# Side-chain swaps in a nanobody against a UPF0346 protein

The target is SAMN02745116_01507, a UPF0346 protein from Bacilli, and the sequence used here may be one domain of it.

Target sequence: MGRSFYHYLMSERNPKGHTTASVLANLVDKDISFPKHSEEYEEVSSYLELEGYLPSMSLFDEVWAEYLEKNK

The binder is a nanobody, which starts as: EVQLVESGGGLVKPGGSLRLSCAASGFTGSLLYMAWFRQAPGKEREFVSAIVTGGLIFYADSVKGRFTISRDNAKNSLYLQMNSLRAEDTAVYYCAALEEKGTGYYAKYWGQGTLVTVSS

Computed backbone of the complex, before any changes:
């Protein structure tokens, strides 16, 4: 059992960081409706695509791959 | 209401440079990011670069090392310095901004675009 994606993102949050994860974390941090308990790619990806506030879904896919690698 | 106006597009030979500008006005909330996107004929619009609040900068892999994004807060302007241009960079370039209007409420704005053509 690993962390939820949200918990991973919050561990990567850094207002002055330049990583893809920190960029996504800062945007998601402002989203009070984010599915904070999800570990499921389809649930999180569908949510973010519907909300439309990311500059690119490739930003999410990159961070999701990092999450899977580090959450093994 | 936020207005974004791009300028600086044109025709340039491969290996050349252009500098795009985007003037922003009319925002009342916090801008979470300002960004450049581009759309080539027959393709979907794709992300190029963004500056996020706090000064974080992000580039698409296809432009890293060739394009530089910057912002002039005094003039509310966003810039894109494009060097080593290739035919593949031919596109309409759009300025975008995301405004936070309150906790959890976002508004996304687009400019009308400026055409960049890279051709021999």

The site takes in two stretches of the target. One runs from a loop at Pro15 to Thr19 into a helix bearing Val23, Leu27 and Lys30. The other runs from a loop at Gly52 to Ser56 into a helix bearing Ser58, Leu59 and Glu62. Numbering is sequential along each chain, with no antibody scheme applied.

All structures and outcomes here are computational predictions, and none has been confirmed by experiment. Each step modifies the parent sequence, meaning the best design up to that point.

## Step 1: L56T and L98F

The binder's Leu56, in CDR2, lies along target residues Pro15 to His18 and against Val23, while its Leu98, in CDR3, rests on target Tyr53. They become threonine and phenylalanine, respectively.

Predicted binding is reduced, and the parent sequence stays. The model cannot place this variant reliably. Threonine offers less nonpolar surface and phenylalanine needs more room, so either swap could be responsible.

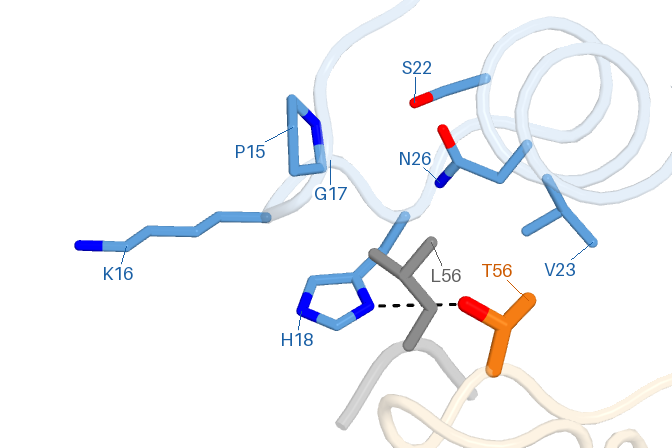
L56T beside target Pro15 to His18 and Val23, with the old side chain in gray, the new one in orange and target residues in blue. Dashes in these pictures mark polar contacts in a single prediction; the text follows the consensus of the predictions, so the two can differ.

## Step 2: Y33G and G55A

Tyr33 in CDR1 contacts target Leu27 and Pro55 and hydrogen-bonds to the backbone of target Tyr53. It becomes glycine, while the binder's Gly55, which has no consistent contact, becomes alanine.

By the model, this variant is much less likely to bind, and it is dropped. No dependable binding geometry emerges. Losing a ring that bridges both stretches of the site is a plausible cause, though the alanine may contribute.

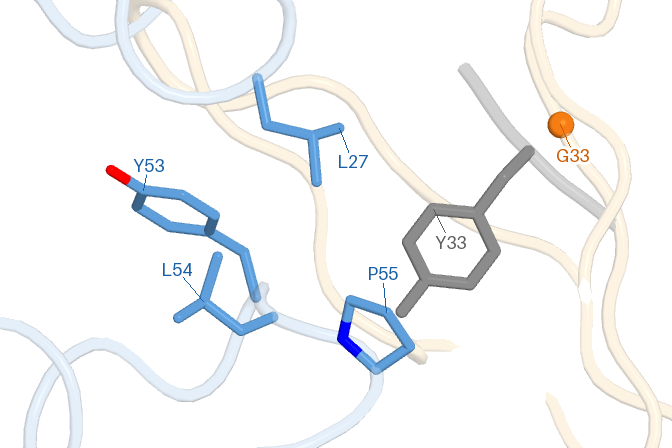
Y33G, overlaid on the parent's pose, with target Leu27, Tyr53, Leu54 and Pro55.

## Step 3: Y33V and V52W

The same bridging Tyr33 now becomes valine. In CDR2, Val52, which only grazes target Val23, becomes tryptophan.

The modelled interaction gets much weaker, so neither swap is kept. With no trustworthy structure, the cause is uncertain. Valine lacks tyrosine's reach and hydroxyl, and tryptophan may be too large for position 52.

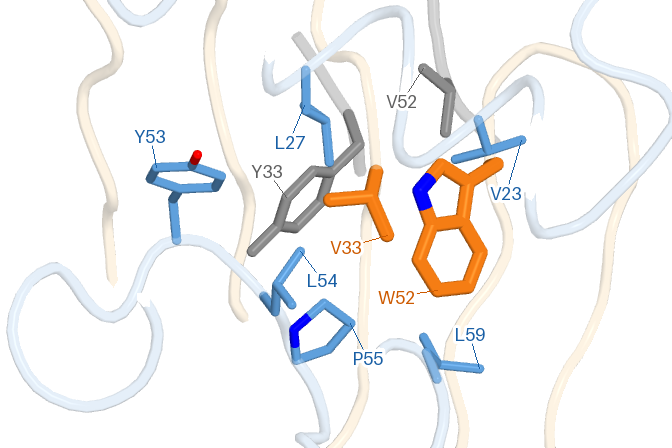
Y33V and V52W among target Val23, Leu27, Tyr53 to Pro55, and Leu59.

## Step 4: Y33W and L56F

Tryptophan replaces the binder's Tyr33 beside target Leu27, Tyr53 and Pro55. Phenylalanine replaces its Leu56 against the target's Pro15 loop and Val23.

Predicted binding is improved, and this becomes the parent sequence. Trp33 keeps the hydrogen bond to the target's Tyr53 backbone and lies against Leu54 and Pro55, while Phe56 meets target His18, Thr19 and Val23. Target Pro55 gains contact with binder Ala50 but loses Phe37, and binder Phe58 leaves target Thr20.

An indole can donate a hydrogen bond much as a phenol does, and both larger side chains probably cover the surface better. Their separate contributions are unknown.

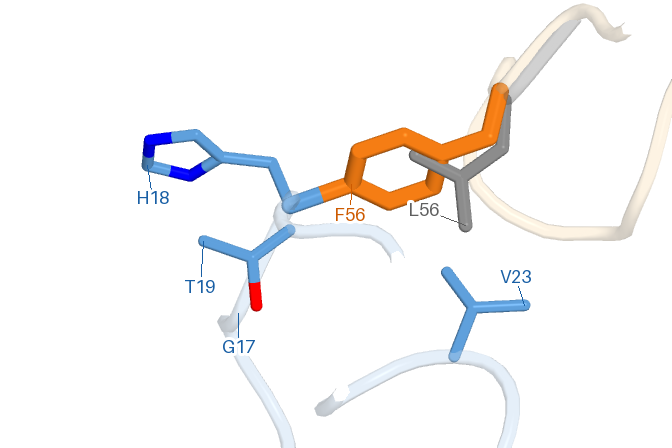
L56F with target Gly17, His18, Thr19 and Val23, the earlier binder overlaid on the variant's pose.

## Step 5: F56M and L98R

The binder's Phe56, on target His18, Thr19 and Val23, is swapped for methionine. Its Leu98, on target Tyr53, is swapped for arginine.

The pair is predicted to be strongly deleterious and is discarded. The model finds no convincing complex. Methionine gives up a rigid, flat face, and arginine brings charge to a nonpolar contact; either or both might be costly.

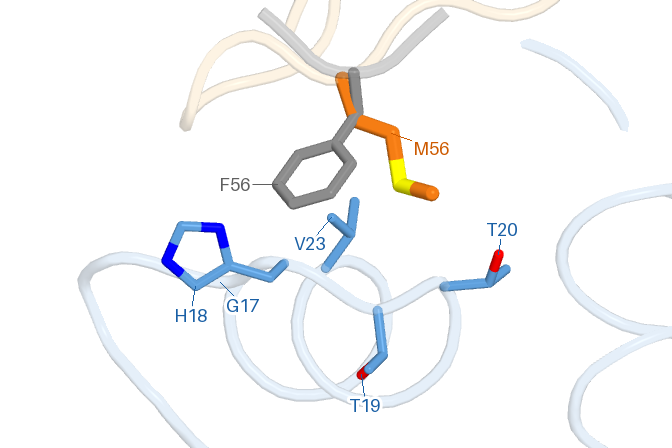
F56M next to target Gly17 to Thr20 and Val23.

## Step 6: A50R

Ala50 in CDR2, whose methyl group touches target Pro55, becomes arginine.

Predicted binding falls sharply, so alanine stays. The variant's placement is uncertain, but crowding is a reasonable inference. The binder's Trp33 and Phe47 already flank that proline, probably leaving little room for a long, charged side chain.

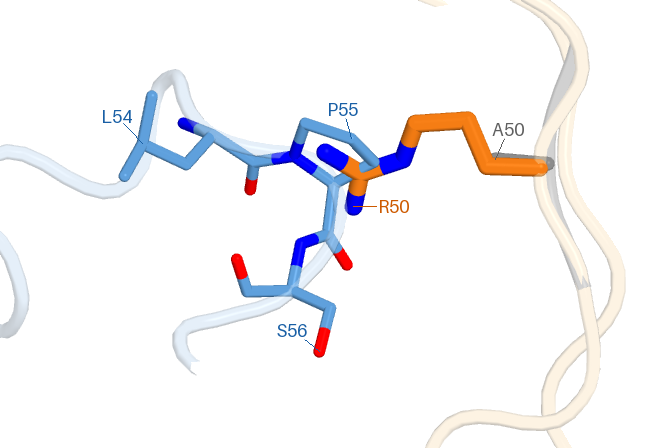
A50R, superposed on the parent's pose, with target Leu54, Pro55 and Ser56.

## Step 7: L98I

The binder's Leu98, resting on target Tyr53, is exchanged for its isomer isoleucine.

The modelled interaction gets weaker, and leucine is retained. Ile98 still touches Tyr53, so the contacts do not explain the difference. Branching closer to the backbone may simply fit less well.

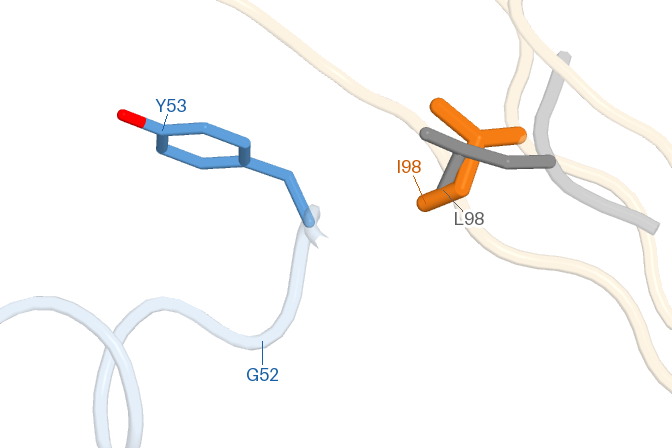
L98I beside target Gly52 and Tyr53.

## Step 8: W33V and G104W

Valine replaces the binder's Trp33, which engages target Tyr53 to Pro55. Tryptophan replaces Gly104 in CDR3, which just brushes target Lys30.

The model rates this variant far less likely to bind, and it is set aside. It has no well-defined pose. Valine at 33 again removes a ring and a hydrogen-bond donor, though replacing a flexible glycine could also distort CDR3.

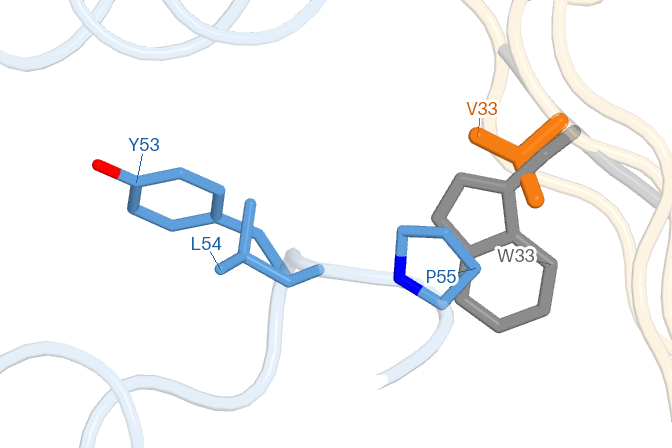
W33V facing target Tyr53, Leu54 and Pro55.

## Step 9: W33L

Here the binder's Trp33, bonded to the target's Tyr53 backbone and lying on Leu54 and Pro55, becomes leucine with no accompanying swap.

Predicted binding is greatly reduced, and tryptophan stays. The model does not settle on a complex, but this time the loss belongs to position 33 alone. Hydrophobicity seems insufficient: the likely need is a broad ring with a donor, which also fits the glycine and valine results.

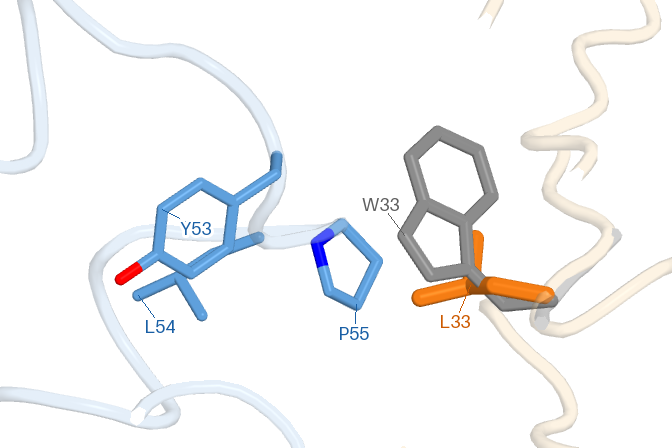
W33L, laid over the parent's pose, with target Tyr53 to Pro55.

## Step 10: F58Y

Phe58 in CDR2 sits against target Leu59. Swapping it for tyrosine adds a hydroxyl at the ring's tip.

This is predicted to be beneficial and joins the parent sequence. Tyr58 keeps the Leu59 contact, also meets target Ser58, and hydrogen-bonds to the Ser58 backbone and to target Glu62. The gain probably comes from reaching polar partners on this helix while preserving the nonpolar contact.

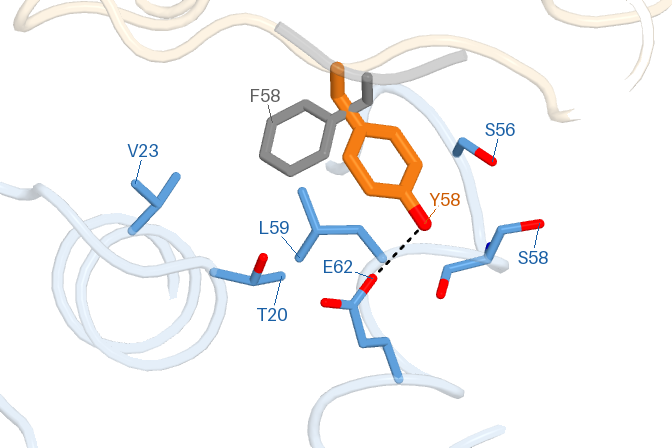
F58Y with nearby target residues, including Ser58, Leu59 and Glu62.

## Step 11: L32R

Leu32 in CDR1, which in the current parent contacts target Leu27, becomes arginine.

The result is a much weaker modelled interaction, and the swap is rejected. There is no reliable pose to inspect. Arginine presumably spoils the leucine pairing, and its charge may be unwelcome near target Lys30.

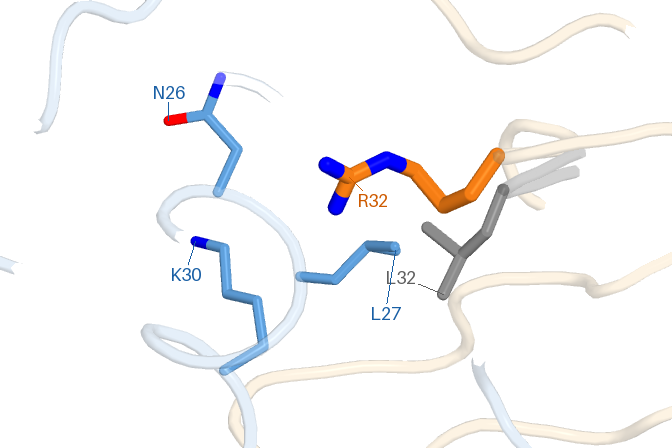
L32R near target Asn26, Leu27 and Lys30.

## Step 12: V52F

The binder's Val52, by now in steady contact with target Val23, is swapped for phenylalanine.

The variant is more likely to bind, by the model, and becomes the parent sequence. Phe52 spans target Val23, Pro55 and Leu59. Elsewhere, binder Phe37 returns to Pro55, and binder Gly104 and Tyr106 hydrogen-bond to the backbones of target Lys30 and Leu27, respectively.

The ring appears to fill a nonpolar space between the two stretches of the site. Tryptophan here in step 3 came with the loss of Tyr33, so that result sets no clear size limit.

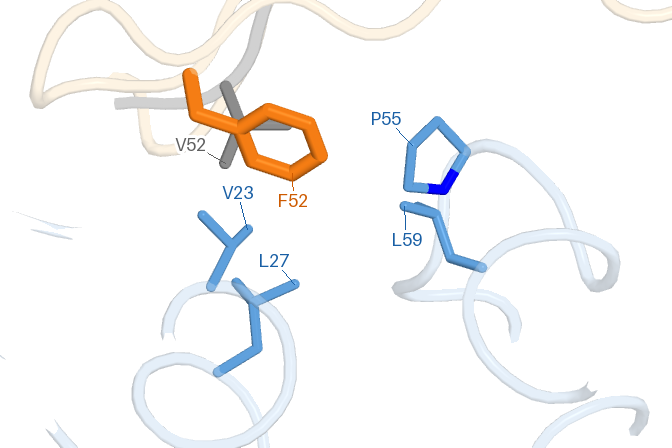
V52F among target Val23, Leu27, Pro55 and Leu59.

## Step 13: Y58G and K108Q

The binder's Tyr58, which contacts target Ser58 and Leu59 and bonds to Glu62, becomes glycine. Lys108 in CDR3, hydrogen-bonded to the backbone of target Gly52, becomes glutamine.

Together the swaps are predicted to be deleterious, and neither is carried forward. Neither new residue holds a consistent contact. The backbone bonds made by binder Gly104 and Tyr106 also disappear, as does a contact between binder Glu100 and target Lys30. These losses probably explain the decline, but it cannot be divided between the swaps.

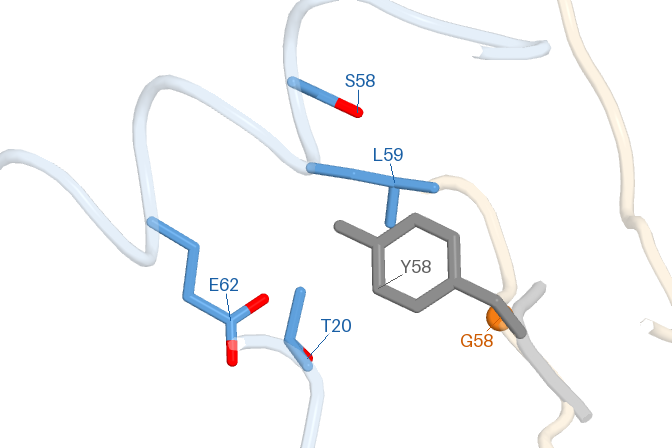
Y58G with target Thr20, Ser58, Leu59 and Glu62.

## Step 14: G54N

Gly54 in CDR2, which makes no lasting contact with the target, becomes asparagine.

Predicted binding is essentially unchanged, so the parent sequence keeps glycine. Asn54 does hydrogen-bond to the backbone of target Gly17, and binder Tyr58 picks up target Thr20. A bond to a loop may only repay the cost of displacing water and restricting motion.

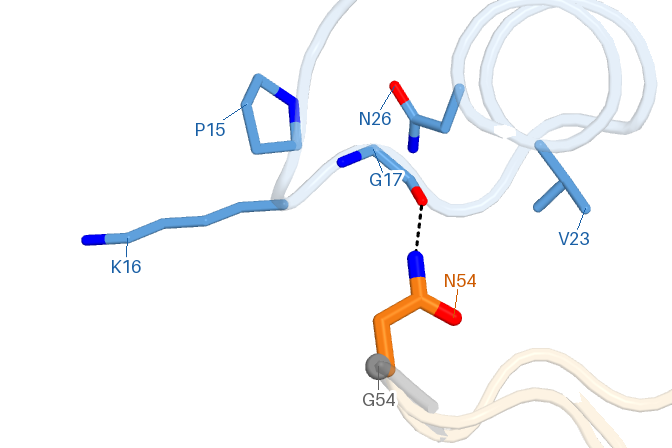
G54N near target Pro15 to Gly17, Val23 and Asn26.

## Step 15: Y105V

Tyr105 in CDR3 has no stable partner on the target and is swapped for valine.

The change is predicted to be about neutral and is not adopted. Val105 has no stable partner either, as expected for a side chain outside the interface. The neighboring Gly104 and Tyr106 lose their bonds to the target backbone, suggesting that those bonds contribute little.

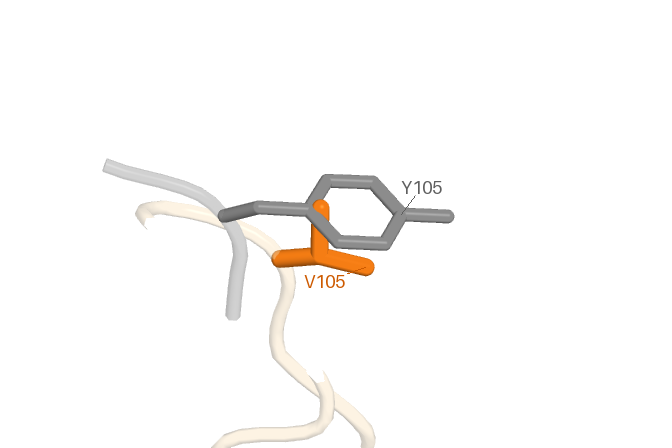
Y105V, with no target residue near enough to be drawn.

## Step 16: G54N and Y106M

Asparagine again replaces the binder's unengaged Gly54. Methionine replaces its Tyr106, which lies against target Tyr53 and bonds to the backbone of target Leu27.

The modelled interaction gets stronger, and both swaps are kept. Asn54 now makes backbone-mediated hydrogen bonds with target Pro15, Gly17 and His18. Met106 keeps the Tyr53 contact without the Leu27 bond. Binder Trp33 gains target Leu27 and Tyr58 gains Thr20, while Gly104 loses its bond to target Lys30.

Since G54N alone is neutral, the gain seems to need methionine, by itself or together with asparagine. Its flexible side chain may let the surrounding residues settle closer.

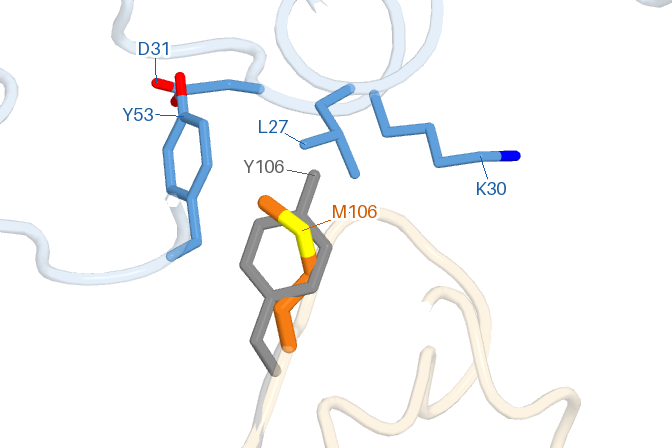
Y106M with target Leu27, Lys30, Asp31 and Tyr53.

## Y33W, V52F, G54N, L56F, F58Y and Y106M together

Step 16 gives the best design overall, with a confidently modelled interface and greatly improved predicted binding relative to the start.

Final sequence: EVQLVESGGGLVKPGGSLRLSCAASGFTGSLLWMAWFRQAPGKEREFVSAIFTNGFIYYADSVKGRFTISRDNAKNSLYLQMNSLRAEDTAVYYCAALEEKGTGYMAKYWGQGTLVTVSS

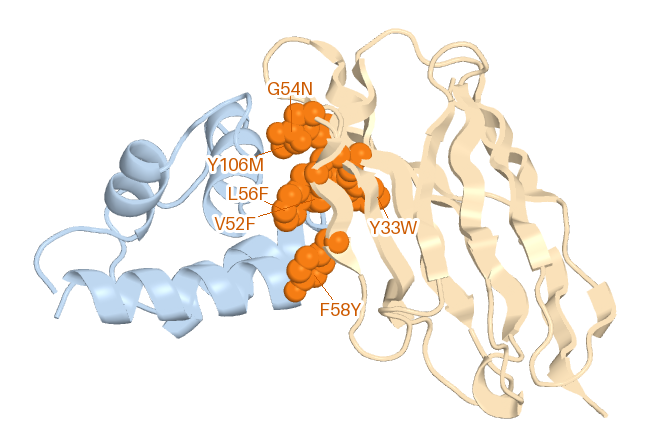
The whole final complex, with the target in pale blue, the binder in pale orange and side chains that differ from the start as orange spheres.

The predictions favor a binder that covers the target's Val23, Leu27, Pro55 and Leu59 with aromatic and aliphatic side chains. Binder position 33 wants a ring that can also donate a hydrogen bond, as tryptophan and tyrosine do. Phenylalanine suits 52, where it joins Trp33, Ala50 and the framework's Phe37 and Phe47 around target Pro55. Tyrosine suits 58, linking target Leu59 and Glu62, and leucine is the preferred residue among those tried at 32 and 98.

The binder's Phe56, Asn54 and Met106 are favored too, although their gains appear only in paired swaps. Its Glu100 forms a salt bridge with target Lys30 and its Lys108 bonds to the Gly52 backbone, but neither is tested alone. Position 105 appears tolerant.

The predictions argue against small or aliphatic residues at 33, arginine at 32 or 50, isoleucine at 98, and giving up Tyr58 and Lys108 together. They favor added hydrogen bonds most clearly where these extend a well-fitted nonpolar contact.